The target was the dinitrogenase iron-molybdenum cofactor biosynthesis domain-containing protein from an unclassified Psychromonas, possibly one domain of a longer chain. The binder was a nanobody. Both are numbered sequentially along the chains shown.

Target sequence: MSYVIALTGGKLAPRFSKAEIFEFYNTQKRKIAVYKNPALDVSGCAGKRLLVNLLIERQCKTVIVRKIGENTLAKLLQASIQVQQGNTRHNIDQLLDDAILETNLLTDASQGVPKKCNGHTEHKGCKGHAG

Starting nanobody sequence: QVQLQESGGGLVQAGGSLRLSCTASGRISSDYSMGWFRQAPGKEREFVATVILEFGSTDYADSVKGRFTISRDNAKNTVYLQMNSLKPEDTAVYYCAATRLGPSYFVPNADYWGQGTQVTVSS

Backbone model:
């Protein structure tokens, strides 16, 4: 089981799906893997699906995010992945401590950022949500 | 095929500085890191420093933090290791390595290795 941090420029990424890399930590807070965000090279819902699948395949216990979309949050929660909201001013060690202590878990998809649509869409994206 | 070539090794007094260079002879994908491992006689090869080529994010062994700096020049397919405040314990053959991101990021089992360059720090 691992704790995963979404990072841009060495700091907690402002948006989960736009992070540069994901760093994986074991329960002793040692870094055990680093992956490039697969959503950076694959646009839209397909890219986000690859990102969610990465976390599932690598047995992520908790992912640490600043902002995350409602649809992506729903998928993570449905996969029994905990989502900890972190503070961009905190360093890696503090972010991991807070996640281990479960100080700010997002437990419902409505806590994510709503997907923005033009307001008149009947069309569903890959996640089936109107925005 | 990618080949890695180190340069810049040599003999230096304790407290001195040295800069190593490593140039790749082919294109390395941007999802690679490049970095340095070292091996002293009778010891296992150990991680020193790495940089992610696409983003410039760096990582260092605890024993070299604050003394060594890794940098990259993607246009020249080159990474540099600036070694300051050198100690006799830094004496080793330094190997350039290129490793795809993933669980093997920090292990001495890279996809590509250089031939090594000797660094000797005299007391």
């Amino acid at each position: 089981m691992s704790y995963v941090i979404a990072l841009t420029g060495g700091k907690l990424a402002p948006r989960f799906s736009k992070a540069e890399i994901f760093e994986f930590y074991n329960t002793q807070k040692r870094k055990i893997a680093v992956y490039k965000n697969p959503a950076l090279d694959v646009s839209g819902c397909a890219g986000k699906r690859l990102l969610v699948n990465l976390l599932i395949e690598r047995q992520c216990k908790t992912v640490i995010v600043r902002k995350i979309g409602e649809n992506t949050l729903a998928k993570l929660l449905q996969a029994s992945i905990q989502v900890q909201q972190g503070n961009t001013r905190h360093n890696i060690d503090q972010l991991l401590d807070d996640a281990i202590l479960e100080t700010n878990l997002l437990t419902d998809a409505s806590q994510g950022v709503p997907k923005k649509c033009n307001g008149h869409t009947e069309h569903k994206g890959c996640k089936g949500h109107a925005g | 095929q990618v080949q890695l070539q180190e340069s810049g090794g040599g003999l230096v007094q304790a407290g001195g500085s040295l800069r190593l260079s490593c140039t790749a002879s082919g294109r390395i994908s941007s999802d690679y890191s490049m970095g340095w491992f070292r091996q002293a006689p009778g010891k296992e090869r150990e991680f020193v420093a790495t940089v992610i080529l696409e983003f410039g994010s760096t990582d260092y062994a605890d024993s070299v933090k604050g003394r060594f700096t890794i940098s990259r020049d993607n246009a020249k397919n080159t990474v540099y290791l600036q070694m300051n405040s050198l100690k006799p314990e830094d004496t080793a053959v330094y190997y350039c390595a290129a490793t795809r991101l993933g669980p093997s990021y920090f292990v001495p089992n890279a996809d590509y290795w250089g031939q090594g360059t000797q660094v000797t720090v005299s007391s």

No structure or outcome here was measured: each predicted effect reflects how favorably a structure prediction model rated the modelled interface of that variant.

The site on the target centered on strand residues E20, I21, I32, A33, V34, Y35 and K36, with R30 and K31 in adjoining loops and L40 on a helix. It therefore offered a greasy strip (I21, I32, A33, V34) bordered by basic side chains (R30, K31, K36), with the aromatic ring of Y35 beside it.

The starting nanobody met this surface with CDR2 and CDR3. In CDR2, I52 lay against I21, F55 covered E20, I21, K36 and L40, E54 formed a salt bridge with K36, and D59 formed one with K31. In CDR3, L101 rested on V34 and K36, P103 on Y35, Y105 on V34 and F106 on K31, while G102 made a backbone-to-backbone hydrogen bond with V34.

Each trial introduced one substitution into the incumbent, the best design so far. A variant became the new incumbent only if it was predicted to be better.

Trial 1: P103W

The substitution replaced a compact CDR3 proline, which sat against Y35 of the target, with the largest aromatic side chain. The predicted effect was negative, and the starting design remained the incumbent. W103 lost the contact with Y35 and instead made a backbone hydrogen bond with V34, while the one from G102 disappeared. D62 gained a salt bridge with R30, but E54 no longer packed against K36. The bulk of tryptophan probably disturbed the neighboring loop more than its new contacts repaid.

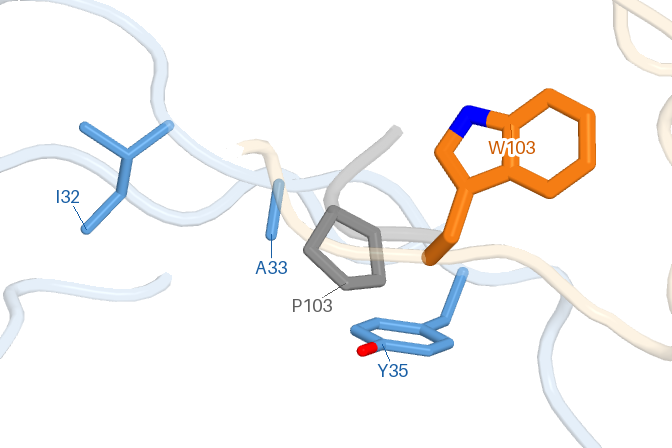
Close-up of P103W with I32, A33 and Y35 of the target; the old side chain is gray, the new one orange and the target's residues blue. Here and below, any dashes link polar atoms that lie close in one sampled model; the text counts only contacts that most of the models share.

Trial 2: S57I

S57, in CDR2, had no lasting contact with the target. Isoleucine at this position exchanged a small polar side chain for a larger, greasy one. A strongly negative effect was predicted, so the incumbent was unchanged. The model gave no reliable placement for this variant, so new contacts could not be read. The old contacts do not explain the size of the drop; added bulk and lost polarity are possible causes.

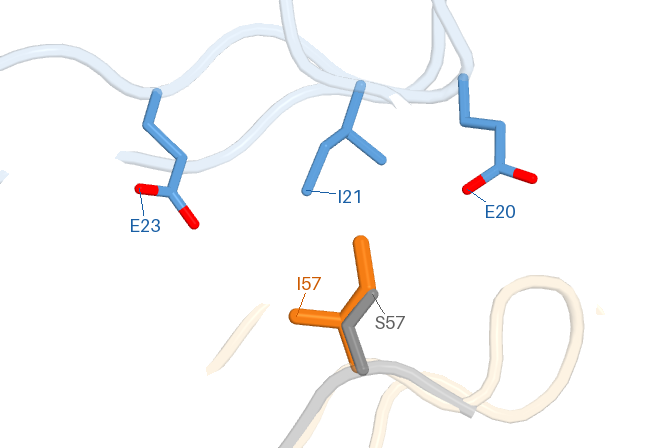
Close-up of S57I, with the variant laid onto the earlier design's pose, near E20, I21 and E23 of the target.

Trial 3: G102F

G102 contributed through its backbone, in the hydrogen bond with V34. The substitution gave this CDR3 position a large aromatic side chain where there had been none. The model predicted a strongly negative effect, and the incumbent stayed in place. The variant's binding pose was too uncertain to interpret. A likely reason is that the position had little room for a bulky side chain beside the target strand.

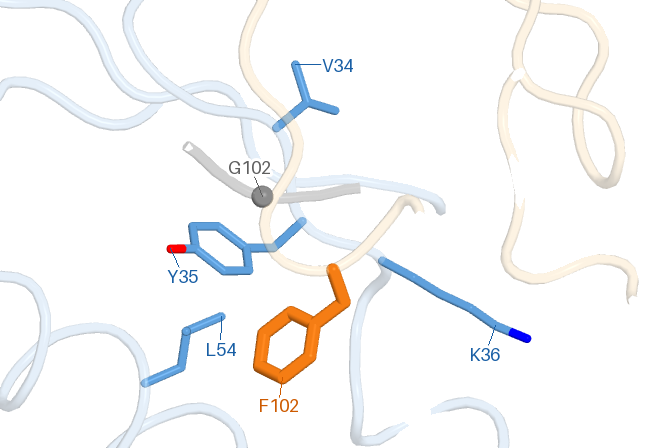
Close-up of G102F, with the variant laid onto the earlier design's pose, near V34, Y35, K36 and L54 of the target.

Trial 4: F106W

In the incumbent, F106 of CDR3 lay against K31. Tryptophan kept the aromatic character but enlarged the ring system. The predicted effect was again strongly negative, and phenylalanine was retained. With no dependable pose for W106, its contacts remain unknown. Since aromaticity was preserved, the extra size is the more plausible problem.

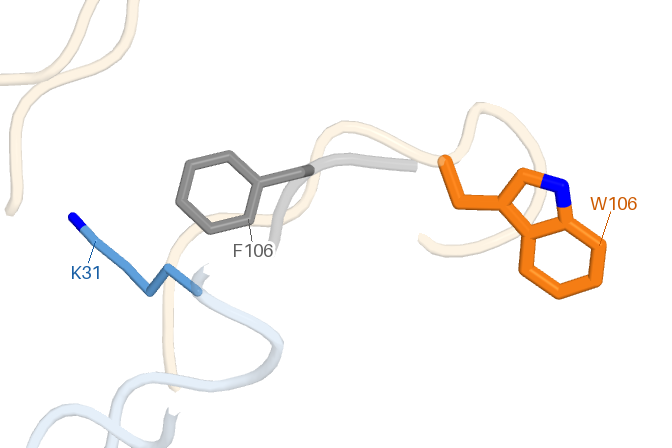
Close-up of F106W, with the variant laid onto the earlier design's pose, near K31 of the target.

Trial 5: Y105M

Y105, also in CDR3, packed against V34. Methionine replaced its ring and hydroxyl with a flexible, largely apolar chain. Here the predicted effect was positive, and the variant carrying M105 became the incumbent. M105 still covered V34, while P103 gained contact with A33 and F106 gained contact with V34. A flexible apolar side chain may simply suit the greasy V34 better than tyrosine, whose ring is rigid and carries a polar group.

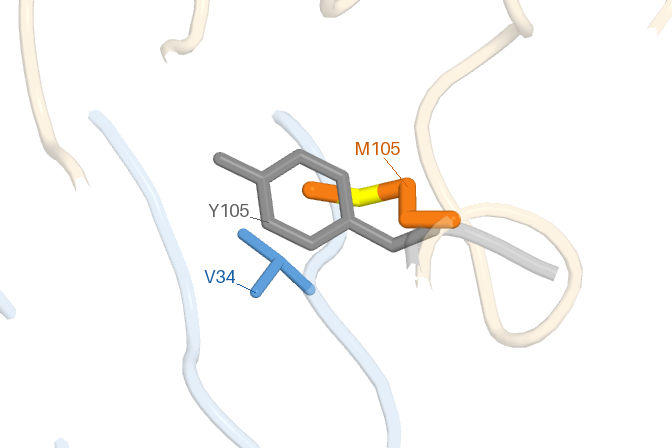
Close-up of Y105M with V34 of the target.

Trial 6: S104D

S104 sat between P103 and M105 in CDR3 but had no steady contact of its own. Aspartate introduced a negative charge there. The effect was predicted to be positive, and D104 joined M105 in the incumbent. The new side chain did not touch the target steadily either, and P103 lost its contact with A33. The contacts therefore do not explain the gain. Longer-range attraction to the basic residues of the site is possible, but unproven.

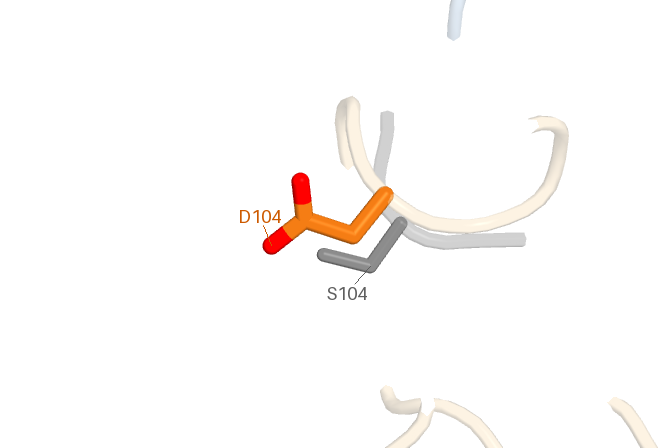
Close-up of S104D; no target residue is close enough to be drawn.

Trial 7: P103V

P103 still rested on Y35. Valine offered a side chain of similar size, but without proline's rigid ring. The predicted effect was strongly negative, leaving the incumbent as it was. V103 made no steady contact with the target, and losses spread to other positions: D59 from K31, L101 from K36, and F106 from I32. Proline's stiffness may have helped to hold the loop in a shape that favored all of these contacts.

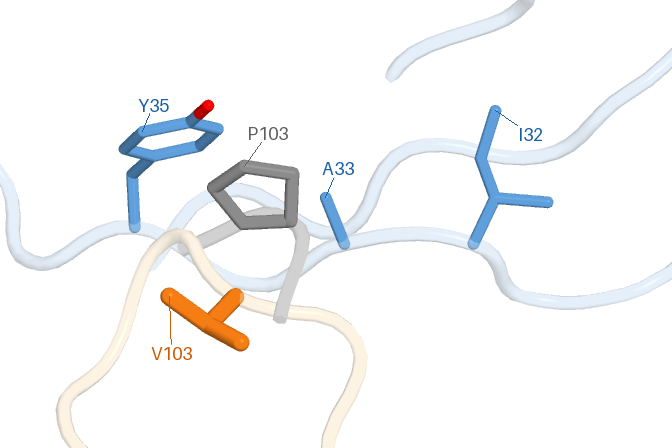
Close-up of P103V with I32, A33 and Y35 of the target.

Trial 8: D59S

D59, in CDR2, packed on K31 and formed a salt bridge with it, but its negative charge also lay close to E23 of the target. Serine kept a small polar group and removed the charge. The model predicted a positive effect, so S59 was carried forward with M105 and D104. S59 still packed on K31 and formed a hydrogen bond to it in place of the salt bridge. Relief from repulsion by E23 could account for the gain.

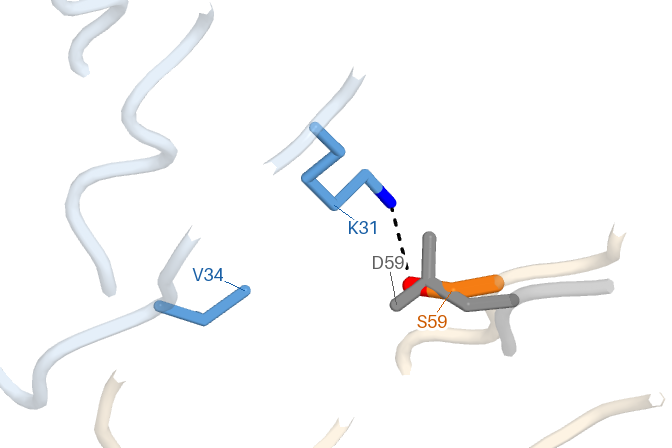
Close-up of D59S with K31 and V34 of the target.

Trial 9: M105Y

This substitution restored the original tyrosine at position 105, now alongside D104 and S59. M105 had been packing on V34. A strongly negative effect was predicted, and methionine was kept. Y105 also reached V34, but I52 in CDR2 lost its own contact with that residue. As both side chains touched V34, contact alone did not separate them; the fit of methionine's flexible, apolar chain remains the likelier difference.

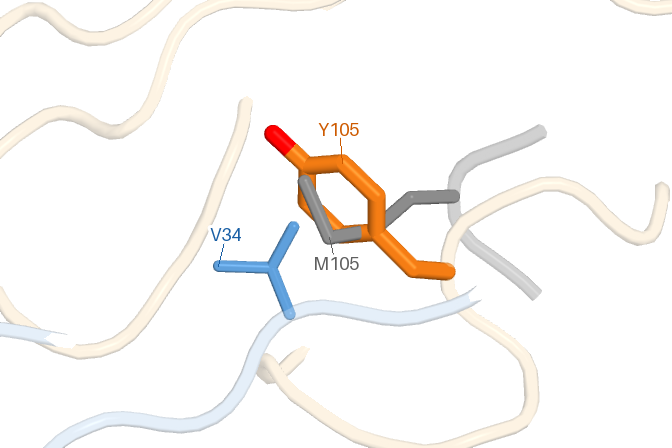
Close-up of M105Y with V34 of the target.

Trial 10: L101E

L101 of CDR3 packed on K36. Glutamate replaced this greasy side chain with a negatively charged one, which might have been expected to attract the lysine. The predicted effect was nevertheless strongly negative, and L101 stayed. The variant had no trustworthy pose, so whether E101 met K36 could not be judged. Placing a charge where an apolar side chain had been covered by the interface probably cost more than any attraction returned.

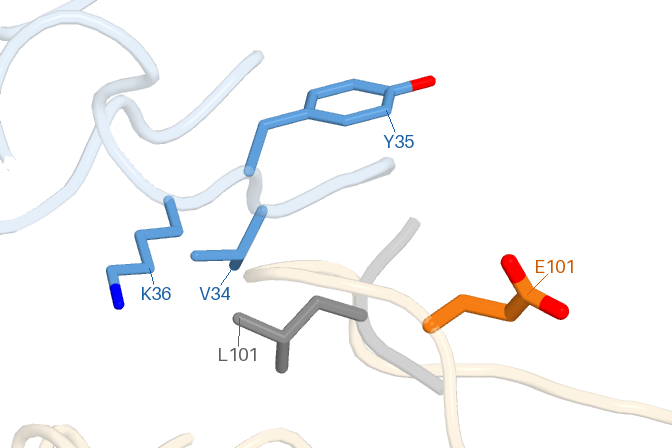
Close-up of L101E, with the variant laid onto the earlier design's pose, near V34, Y35 and K36 of the target.

Trial 11: F55L

F55, in CDR2, covered E20, I21 and K36. Leucine was also greasy, but smaller and not aromatic. Its predicted effect was negative, though not among the largest, and the incumbent kept F55. L55 touched only E20, having lost I21 and K36. The smaller side chain apparently could not span the patch that the phenylalanine ring had covered.

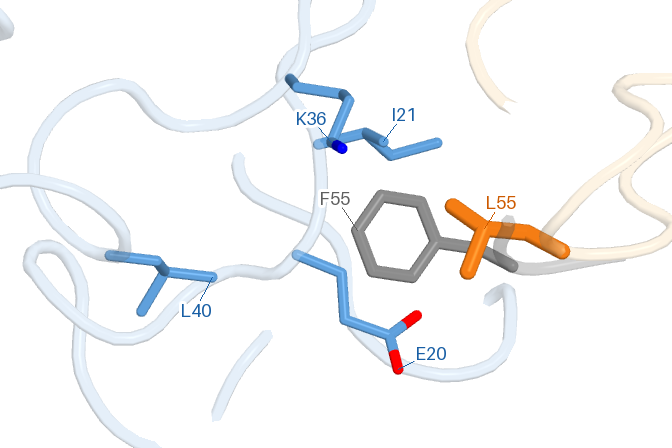
Close-up of F55L with E20, I21, K36 and L40 of the target.

Trial 12: Y32F

Y32, in CDR1, had no steady contact with the target. Phenylalanine removed its hydroxyl and left the ring. The predicted effect was neutral, and without an improvement the incumbent was not replaced. F32 made no steady contact either, which fits a position outside the working interface.

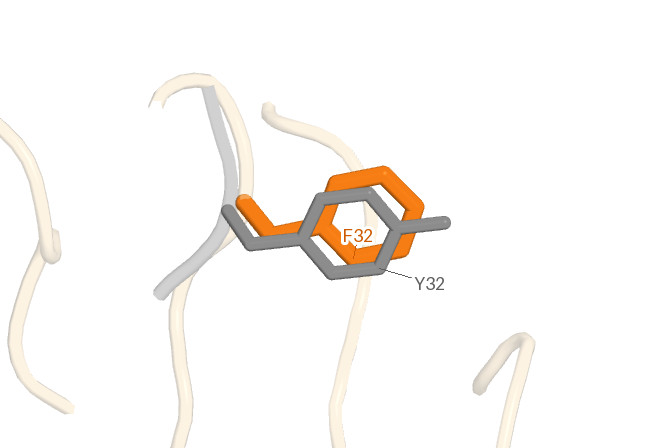
Close-up of Y32F; no target residue is close enough to be drawn.

Trial 13: I52Y

I52, in CDR2, packed on I21 and V34. Tyrosine substituted a large ring with a polar hydroxyl for a compact, branched, greasy side chain. The effect was predicted to be strongly negative, and I52 was retained. No firm pose emerged for the variant. Tyrosine was probably too large, too polar, or both for the space between the two apolar target residues.

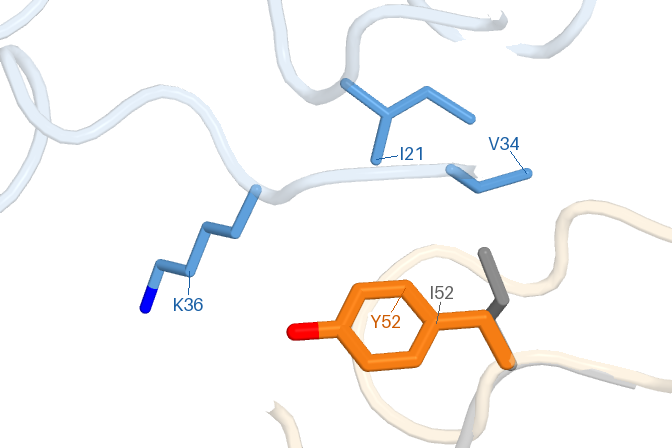
Close-up of I52Y, with the variant laid onto the earlier design's pose, near I21, V34 and K36 of the target.

Trial 14: P103V

Valine was tried again at position 103, this time in the incumbent carrying S59. P103 was still in contact with Y35. As before, the predicted effect was strongly negative, and proline remained. V103 had no steady contact, S59 no longer packed on K31, and F106 came away from V34. The repeated loss of contacts elsewhere again suggests that proline supported the loop as well as touching Y35.

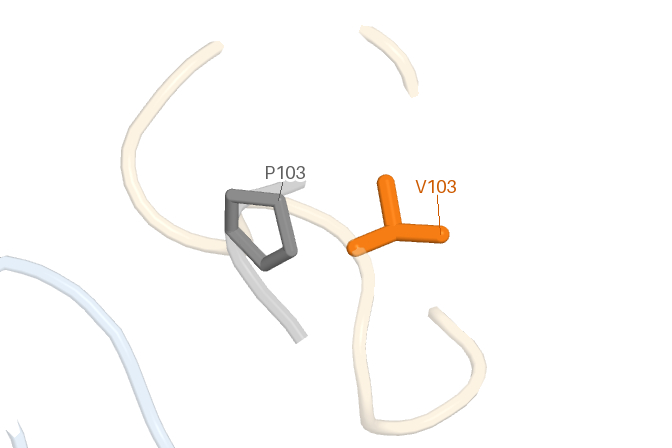
Close-up of P103V, with the old binder laid onto the new pose; no target residue is close enough to be drawn.

Trial 15: I52V

The substitution shortened I52, which packed on I21 and V34, while keeping it branched and greasy. The predicted effect was neutral, so the incumbent stayed. V52 made only a marginal contact with V34 and none with I21, but S57 gained a hydrogen bond to E23. That new bond may have offset the lost packing.

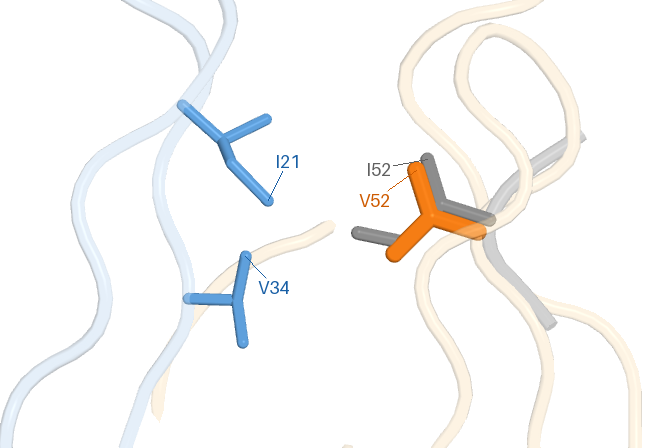
Close-up of I52V with I21 and V34 of the target.

Trial 16: F106Y

By this stage F106 packed on K31, I32, A33 and V34. Tyrosine kept the ring and added one hydroxyl. The predicted effect was strongly negative, and F106 was retained. Y106 touched the same four residues, and the only listed loss was the packing of S59 on K31. The contacts explain little of so large a drop; an added polar group against a mostly apolar surface is one possible cause.

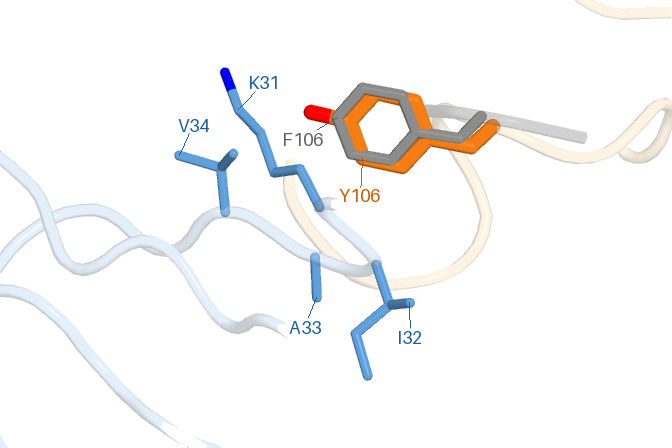
Close-up of F106Y with K31, I32, A33 and V34 of the target.

The resulting design

The best design overall was the incumbent from trial 8, carrying Y105M, S104D and D59S. Its predicted effect relative to the starting design was strongly positive, and its modelled interface was confident.

Final nanobody sequence: QVQLQESGGGLVQAGGSLRLSCTASGRISSDYSMGWFRQAPGKEREFVATVILEFGSTSYADSVKGRFTISRDNAKNTVYLQMNSLKPEDTAVYYCAATRLGPDMFVPNADYWGQGTQVTVSS

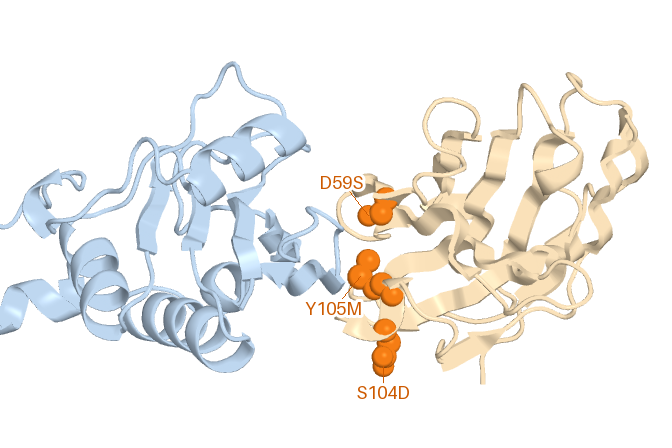
The whole final complex, with the target in pale blue, the binder in pale orange and the side chains that differ from the start as orange spheres.

What this target wants from a binder

The predictions favor a greasy core facing I21 and the I32 to V34 strand. Position 52 needs a compact apolar side chain: isoleucine and valine were rated alike, while tyrosine was strongly disfavored. Position 55 favors the broad ring of phenylalanine over leucine. Position 106 favors phenylalanine specifically, since both tryptophan and tyrosine were strongly negative. At position 105, methionine was preferred to tyrosine in both directions of the exchange.

The CDR3 loop itself also matters. Proline at 103 outperformed tryptophan and valine, and glycine at 102, which pairs with V34 through its backbone, did not tolerate phenylalanine. Leucine at 101 should not be exchanged for glutamate, even with K36 nearby.

Around the basic rim, charge needs careful placement. E54 and D62 formed salt bridges with K36 and R30 in the final model, though neither was tested by substitution. At position 59, uncharged serine was favored over aspartate, plausibly because E23 is close. Aspartate at 104 helped for reasons the contacts do not show. Lack of contact did not make a position free to change: Y32F was neutral, but S57I was strongly negative.